An aspartate on a strand, with both its charge and its backbone within a binder's reach, is the landmark of this site. The target is a regulator of ribonuclease activity B domain-containing protein from Pseudoduganella rivuli, possibly just one domain of it, and the binder is a nanobody.

Target sequence: MRKASLPMFNKFIIGCVLAATTLLANAQSPALAQDAQVIESLRKNGSDFTKHHRVDYFFVMPSEASAKAIAAELAAAGFAVQQIGVPPKQKTWEVHVQRLQLVQVDDMQATTIAFTTLAKKYGGDYDGWGAPAAK

Starting nanobody: QVKLEESGGGLVQAGGSLRLSCAASGSFHFHNIRGWFRQAPGKEREFVADIGWRSRITYYADSVKGRFTIYRDNYKNTVYLQMNSLKPEDTAVYYCNAENRRTGEDYWGQGTQVTVSS

Predicted starting complex, target first:
């Protein structure tokens, strides 16, 4: 009946986890809800979460220089750069990168946090992700 | 398929306010609603405002800065344009625009008329 035993985790880390979870939920609730909504839409469209998805990630950047800089860092991290540019009908630069990967809620939420920080490093913003259903 | 429904247009006196809404229906794996354009009689369609899906970064045409506010509610798949301090020059058909960010395919609503009388 031991689920994930964690005696040390159970004592003080439960208190820290509850406080951190509450803080993350308050600061990240819209972002967490958006990640969960994408995953639920994939599930409703028959996605097999045991398979890799072709995940698209979007960043909104203030300049060509910042767009190229974040794209280079993402490329070095193994993401395939699909587009760097100012899309028609848009005034900001967009970076579109892609990676084949498994999709699960904890990983996508951690990615949202990491990519928000990465985008801010270059003066921009992380603008979410999507994927076609994997069958 | 994505379908866009605009609402909230109408007739208002100069100095008045209106709020436009653009609701999207259909399956959305990506951001679909980007923002608003407008077209006055005899003029080309022009950009008004856009907003990022998650980032909520906004950009405005110079002619509307400080008077118009774009915002979104992603739970409702709806983008809003709050238009304050309206001028007769704001008279136009207002269109919302959406894009399938994976394919680049554009979608337009049918438009909602805004008429500002002096």
């Amino acid at each position: 009946m031991r689920k994930a035993s964690l005696p040390m985790f159970n004592k003080f880390i439960i208190g820290c986890v509850l406080a951190a979870t509450t803080l993350l939920a308050n600061a990240q609730s819209p972002a967490l809800a958006q990640d969960a909504q994408v995953i639920e839409s994939l599930r409703k469209n028959g996605s097999d979460f045991t398979k890799h998805h072709r995940v698209d990630y979007f960043f909104v950047m203030p300049s060509e220089a910042s767009a190229k800089a974040i794209a280079a860092e993402l490329a070095a991290a193994g993401f395939a750069v699909q587009q760097i540019g100012v899309p028609p009908k848009q005034k900001t630069w967009e970076v579109h990168v892609q990676r084949l990967q498994l999709v699960q809620v904890d990983d996508m939420q951690a990615t949202t946090i990491a990519f928000t920080t990465l985008a801010k490093k270059y003066g921009g913003d992380y603008d979410g992700w999507g994927a076609p259903a994997a069958k | 398929q994505v379908k866009l429904e605009e609402s909230g247009g109408g007739l208002v006196q100069a100095g008045g306010s209106l709020r436009l809404s653009c609701a999207a229906s259909g399956s959305f794996h990506f951001h679909n609603i980007r923002g608003w354009f407008r077209q006055a009689p005899g003029k080309e369609r022009e950009f008004v405002a856009d907003i990022g899906w998650r980032s909520r970064i906004t950009y405005y045409a110079d002619s509307v800065k400080g008077r118009f506010t774009i915002y979104r509610d992603n739970y409702k798949n709806t983008v809003y344009l709050q238009m304050n301090s309206l001028k007769p020059e704001d008279t136009a058909v207002y269109y919302c625009n959406a894009e399938n960010r994976r394919t680049g395919e554009d979608y337009w609503g049918q438009g909602t008329q805004v008429t500002v009388s002096s």

That aspartate is the target's Asp127, initially met by the binder's CDR2 loop and by Arg101 of CDR3. Numbering runs sequentially along each chain, with no antibody scheme. Every structure here is computed, as is every gain, loss or tie. Each round modifies the parent sequence, meaning the best design so far, and swaps always refer to the binder.

What does F30K+W53N+Y59E do, replacing aromatic residues in CDR1 and CDR2?

Result: The combination is predicted to weaken binding. In the parent, Phe30 rests against target Asp56, Gly130 and Ala131, Trp53 against target Gly128, and Tyr59 against target Lys91. The variant has no reliable placement, so the loss cannot be traced to one swap. The parent stays.

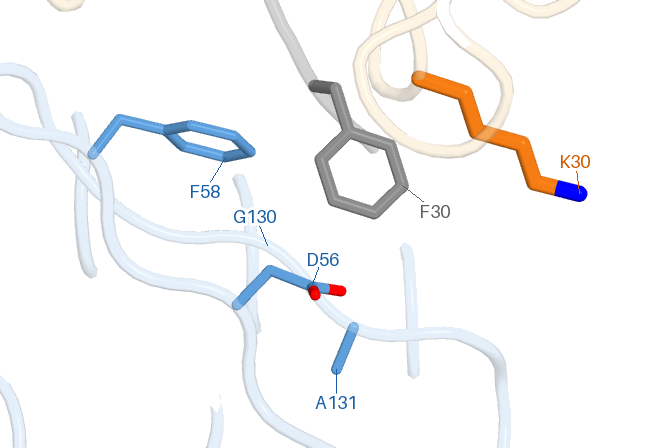
F30K laid onto the parent's pose, with the old side chain gray, the new one orange, and target Asp56, Phe58, Gly130 and Ala131 blue. Throughout, dashed lines are the polar contacts of just the one model drawn; the text goes by what most predictions agree on, which may be fewer bonds.

How does H31N in CDR1 fare alone?

Result: It is predicted to weaken binding and is dropped. His31 has no consistent contact with the target, and the variant cannot be placed with confidence, so the contacts offer no explanation.

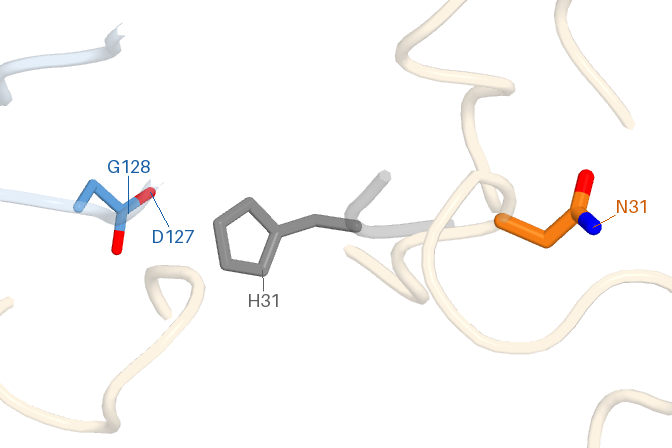
H31N laid onto the parent's pose, near target Asp127 and Gly128.

What happens with I57Y in CDR2?

Result: This swap is predicted to strengthen binding and enters the parent sequence. Ile57 lies against target Asp125, whereas Tyr57 reaches target Val60, a nonpolar surface that plausibly suits a ring. Elsewhere, binder Asp50 gains a hydrogen bond to the backbone of target Lys91, and binder Arg54 trades packing on target Tyr126 for packing and hydrogen bonding with target Gln34.

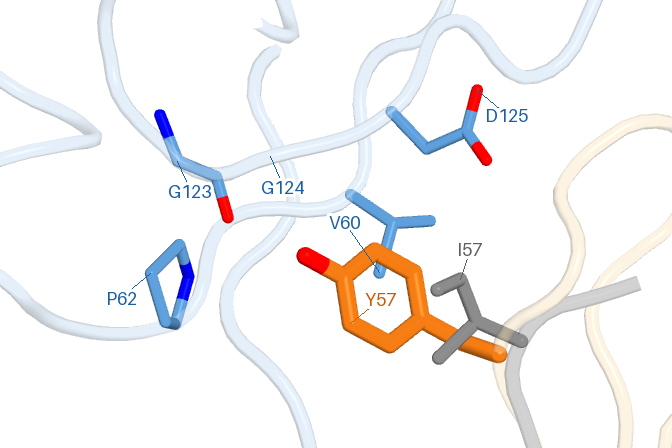
I57Y among target Val60, Pro62, Gly123, Gly124 and Asp125.

What does H31N do with Tyr57 in place?

Result: Here it is predicted to weaken binding greatly, and it is discarded. Again His31 has no steady partner to lose, and the variant has no trustworthy pose to reveal a cause.

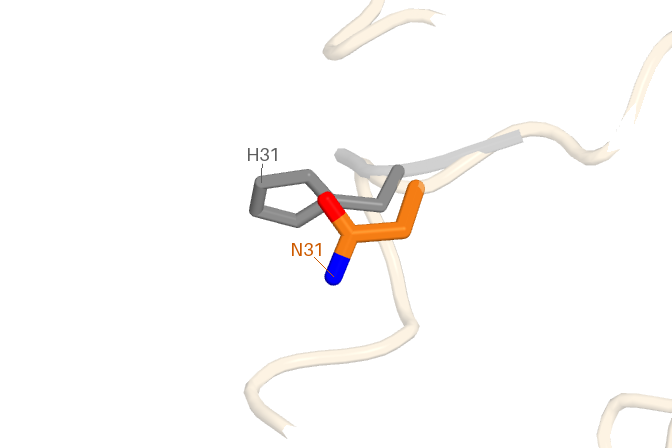
H31N, with no target residue near enough to draw.

What follows from R102E, a charge reversal in CDR3?

Result: The reversal is predicted to weaken binding sharply, so the parent stands. Binder Arg102 forms a salt bridge with target Asp56 and touches target Pro132, though it also sits near the like charge of the target's Arg54. The variant's placement is uncertain, but a glutamate facing Asp56 could be repelled.

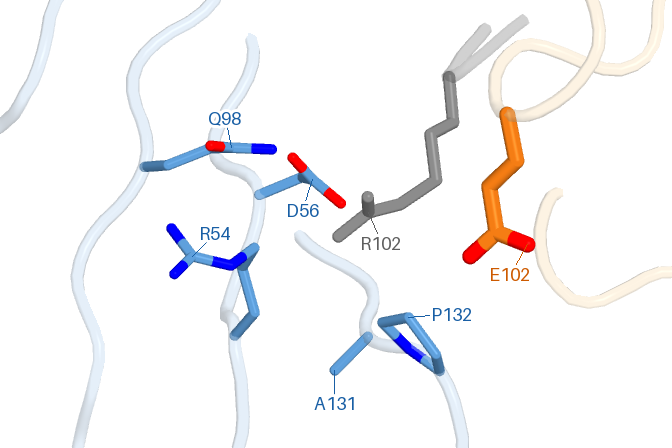
R102E near target Arg54, Asp56, Gln98, Ala131 and Pro132.

And S27E, in CDR1?

Result: Predicted binding is about the same, and the swap is not kept. Ser27 only grazes target Asn45, while the longer Glu27 packs against it. Binder Phe30 meanwhile loses contact with target Asp56 and Gly130, and Tyr57 takes over the binder's hydrogen bond to the target Lys91 backbone. Gains and losses may cancel.

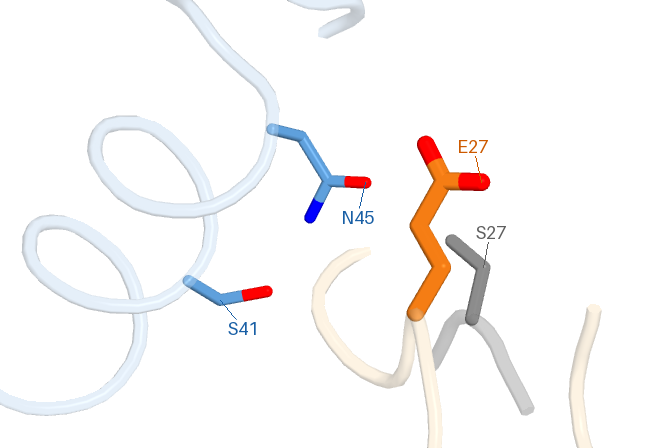
S27E beside target Ser41 and Asn45.

What comes of W53A+R102A, shortening side chains in CDR2 and CDR3?

Result: The pair is predicted to strengthen binding and is carried forward. Trp53 covers target Val38 and Asp127 through Trp129; Ala53 gives up that packing but keeps the backbone hydrogen bond to Asp127. Ala102 loses the salt bridge to target Asp56, but also the nearby repulsion from target Arg54.

Binder Ser27 and His29 gain hydrogen bonds to target Asn45 and Ser41, respectively. Less bulk may let the loops settle closer, although neither swap can be credited separately.

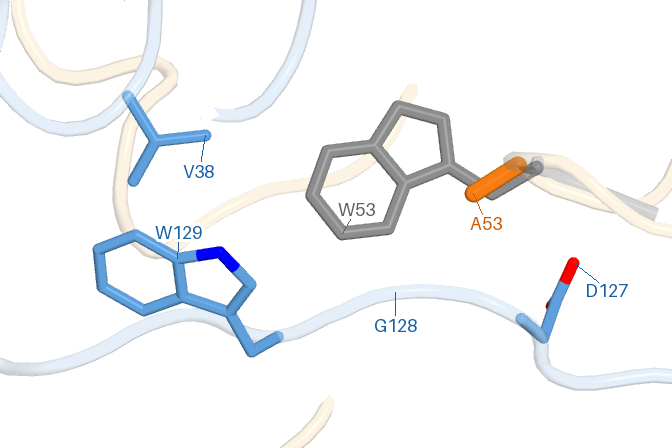
W53A beside target Val38, Asp127, Gly128 and Trp129.

How does the charge reversal D50K in CDR2 turn out?

Result: Lysine is predicted to strengthen binding and joins the parent sequence. Asp50 scarcely reaches the target's Lys89 and Gln90. Lys50 packs along both and hydrogen bonds to Gln90 and the backbone of target Pro88. Its length and donor group probably suit this loop, despite the lysines there. Binder Tyr59 also gains contacts with target Gln90 and Thr92, while binder Arg34 loses its contacts with Lys89.

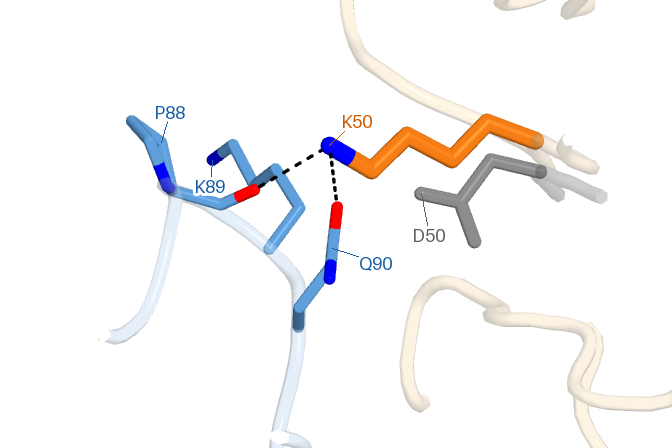
D50K at target Pro88, Lys89 and Gln90.

What about G26N+N32I+R101N, across CDR1 and CDR3?

Result: Together they are predicted to weaken binding severely, and none is kept. Binder positions 26 and 32 have little or no target contact before or after. Arg101, however, packs on target Phe58 and forms salt bridges with target Glu94 and Asp127. Asn101 instead hydrogen bonds to target Gln83 in a shifted pose. Losing the positive charge at that acidic patch is a likely cause, though it is not isolated.

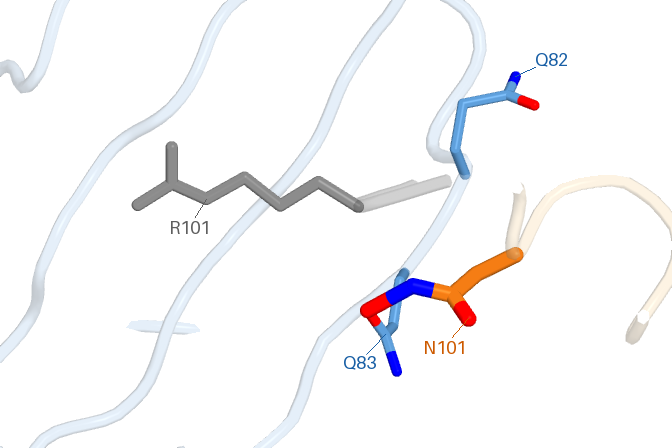
R101N near target Gln82 and Gln83, with the old binder laid onto the new pose.

What is the effect of G52S in CDR2?

Result: It is predicted to leave binding essentially unchanged, so glycine stays. Either residue only brushes target Asp127. Binder His31 gains contacts with target Gln34, Val38 and Trp129, but others fade, including binder His29's hydrogen bond to target Ser41.

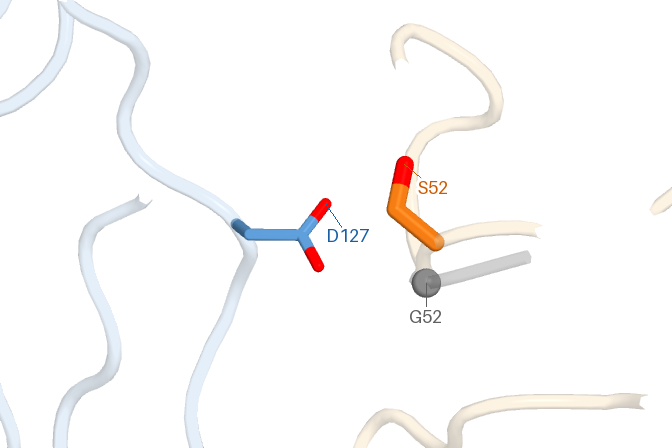
G52S next to target Asp127.

How does H29F+K50D fare, in CDR1 and CDR2?

Result: These swaps are predicted to weaken binding markedly and are set aside. His29 hydrogen bonds to target Ser41 and packs on target Leu42 and Asn45, while Phe29 finds no stable contact. Asp50 surrenders lysine's hold on the target's Pro88 to Gln90 loop. That agrees with the earlier D50K result, though Phe29 may share the blame.

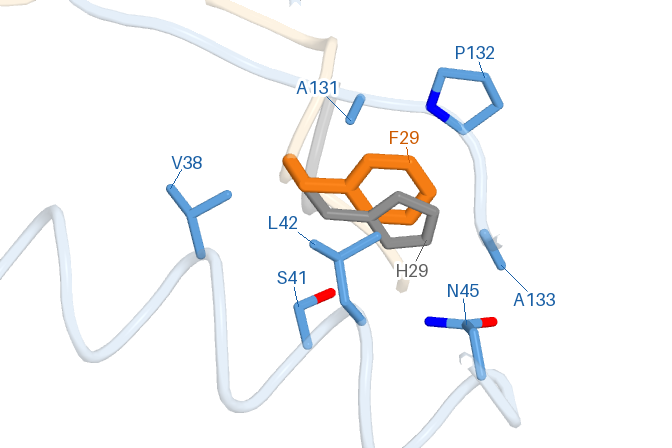
H29F near target Val38, Ser41, Leu42, Asn45 and Pro132.

What does G52S+R54S+R101Q do to CDR2 and CDR3?

Result: The set is predicted to weaken binding substantially, and the parent remains. Binder Arg54 forms a salt bridge with target Asp35 and hydrogen bonds to target Thr112 and the Ala31 backbone. In a shifted pose, Ser54 loses these, and Gln101 retains only the packing on target Phe58. Both new serines hydrogen bond to target Asp127, but that apparently cannot replace the arginines' charge pairing.

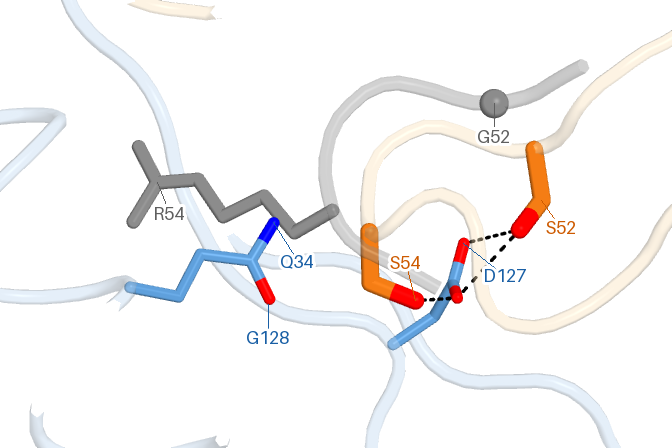
R54S and G52S near target Gln34, Asp127 and Gly128, with the old binder laid onto the new pose.

What does R54S do by itself?

Result: Alone, it is predicted to weaken binding greatly and is rejected. Ser54 keeps only the backbone hydrogen bond to target Asp127, losing the links to target Ala31, Gln34, Asp35 and Thr112. This isolates binder Arg54 as important, probably because its long, charged side chain connects the target's helices with the neighboring strand.

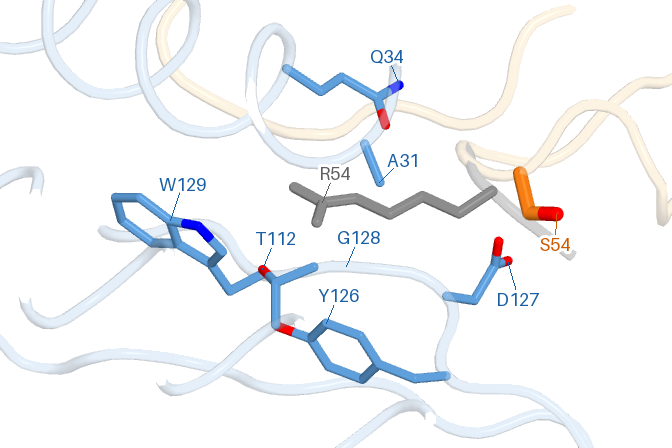
R54S among target Ala31, Gln34, Thr112, Asp127 and Gly128.

What happens with K50G+G52A+A53K, all in CDR2?

Result: The trio is predicted to weaken binding considerably and goes no further. Gly50 has no side chain to reach the target's Pro88 to Gln90 loop, and the other swaps add bulk where the binder's Gly52 and Ala53 approach target Asp127. Either could matter, but no dependable pose emerges to tell them apart.

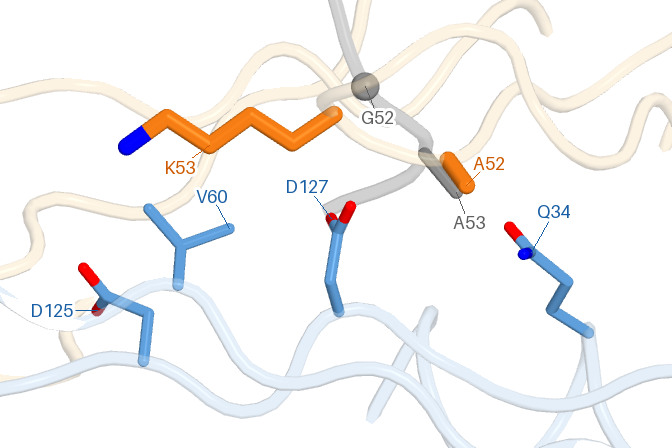
A53K and G52A near target Gln34, Val60, Asp125 and Asp127.

How does G26D+R101K turn out, in CDR1 and CDR3?

Result: This pair is predicted to weaken binding sharply, leaving the parent in place. Gly26 hardly meets target Ser41, whereas Arg101 engages target Phe58, Glu94 and Asp127. Lysine keeps the charge but lacks arginine's flat, branched hydrogen-bonding group. That may matter, but the pose is unresolved and the new aspartate could also be responsible.

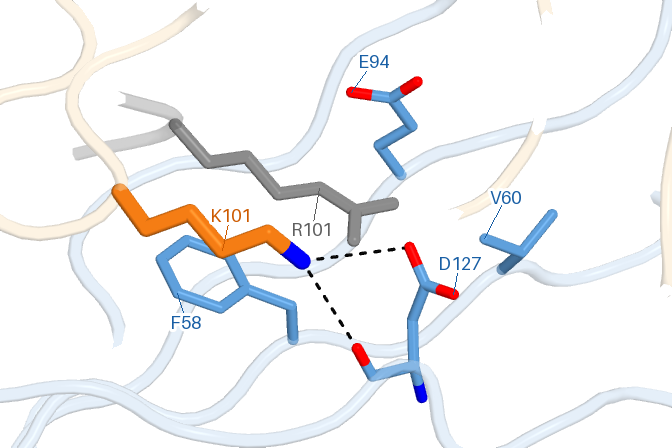
R101K near target Phe58, Val60, Glu94 and Asp127.

What comes of R54G+Y57W+Y59L in CDR2?

Result: The combination is predicted to weaken binding heavily and is not adopted. In a different pose, Trp57 keeps tyrosine's contacts with target Val60, Thr92 and Asp125 and adds Asp127. Gly54, however, keeps only its backbone bond to Asp127, and Leu59 loses tyrosine's contacts with target Gln90 and Thr92. Given R54S, losing the arginine probably contributes.

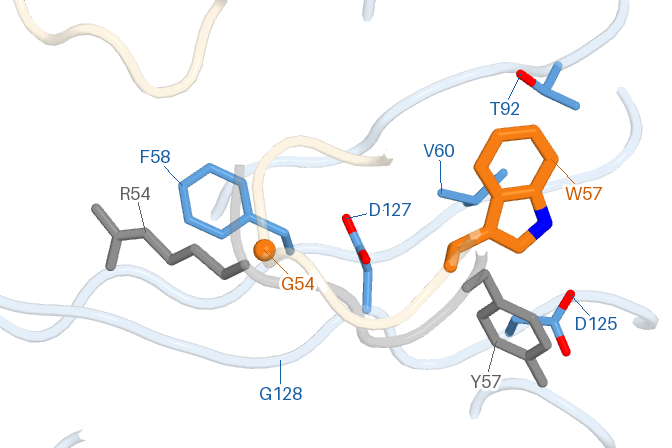
R54G and Y57W near target Val60, Thr92, Asp125 and Asp127, with the old binder laid onto the new pose.

What does H29N+F30S+H31N do to CDR1?

Result: These swaps are predicted to strengthen binding, and all enter the parent sequence. Position 29 leaves target Ser41, Leu42 and Asn45 for target Val38 and Gly130. Where Phe30 touches target Pro132, Ser30 lies on target Gly128 and Trp129, pairing backbone to backbone with the latter. Asn31, unlike the unengaged His31, hydrogen bonds to target Asp56 and the Gly130 backbone and packs on target Phe58.

Smaller polar residues seem to let the loop lie along the strand. Since H31N alone fared poorly in earlier parents, its value apparently depends on the surrounding sequence.

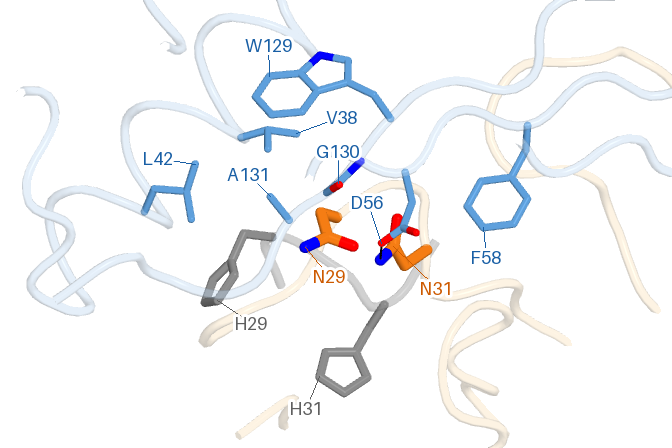
H29N and H31N among target Val38, Asp56, Phe58, Trp129 and Gly130.

And F28I+R56K+E99Y, with a swap in each CDR?

Result: The set is predicted to strengthen binding and is kept. Before and after, binder position 28 only skims target Ser41, position 56 only skims target Asp125, and position 99 has no steady partner, so direct contacts do not explain the gain. It may be indirect: binder Ser27 gains a hydrogen bond to target Asn45, and binder Ser30 adds bonds to the backbone of target Asp127 and Trp129.

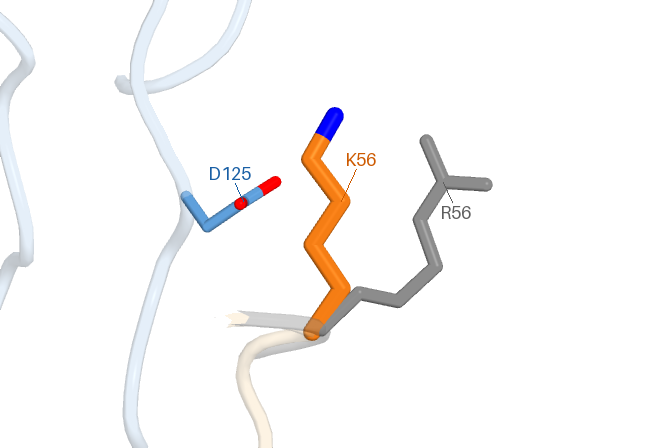
R56K near target Asp125.

That design is the best overall. It carries F28I+H29N+F30S+H31N+D50K+W53A+R56K+I57Y+E99Y+R102A, has a confidently modelled interface, and is predicted to bind far more strongly than the starting nanobody.

Final sequence: QVKLEESGGGLVQAGGSLRLSCAASGSINSNNIRGWFRQAPGKEREFVAKIGARSKYTYYADSVKGRFTIYRDNYKNTVYLQMNSLKPEDTAVYYCNAYNRATGEDYWGQGTQVTVSS

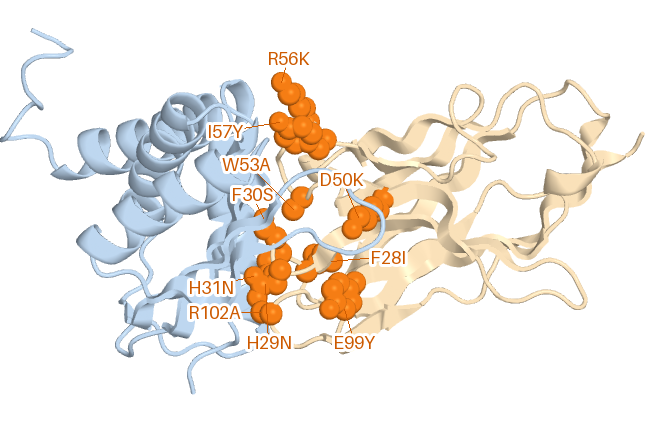
The whole final complex, with the target pale blue, the binder pale orange and side chains that differ from the start as orange spheres.

For this target, the predictions favor a binder that follows the strand from Asp125 to Gly130 and supplies arginines to the acidic residues nearby. Binder Arg54, reaching target Asp35, has the clearest support. Binder Arg101 pairs with target Glu94 and Asp127, and every variant replacing it fares much worse, though always with other swaps present.

Around these anchors, the models favor lysine at binder position 50 for the target's Pro88 to Gln90 loop and tyrosine at 57 over target Val60, with Tyr59 retained beside target Thr92. They prefer small polar residues at binder positions 29 to 31, introduced together, and alanines at 53 and 102 as a pair. They argue against shortening either anchoring arginine, placing glutamate at 102 near target Asp56, or assuming that a swap such as H31N behaves alike in every parent sequence.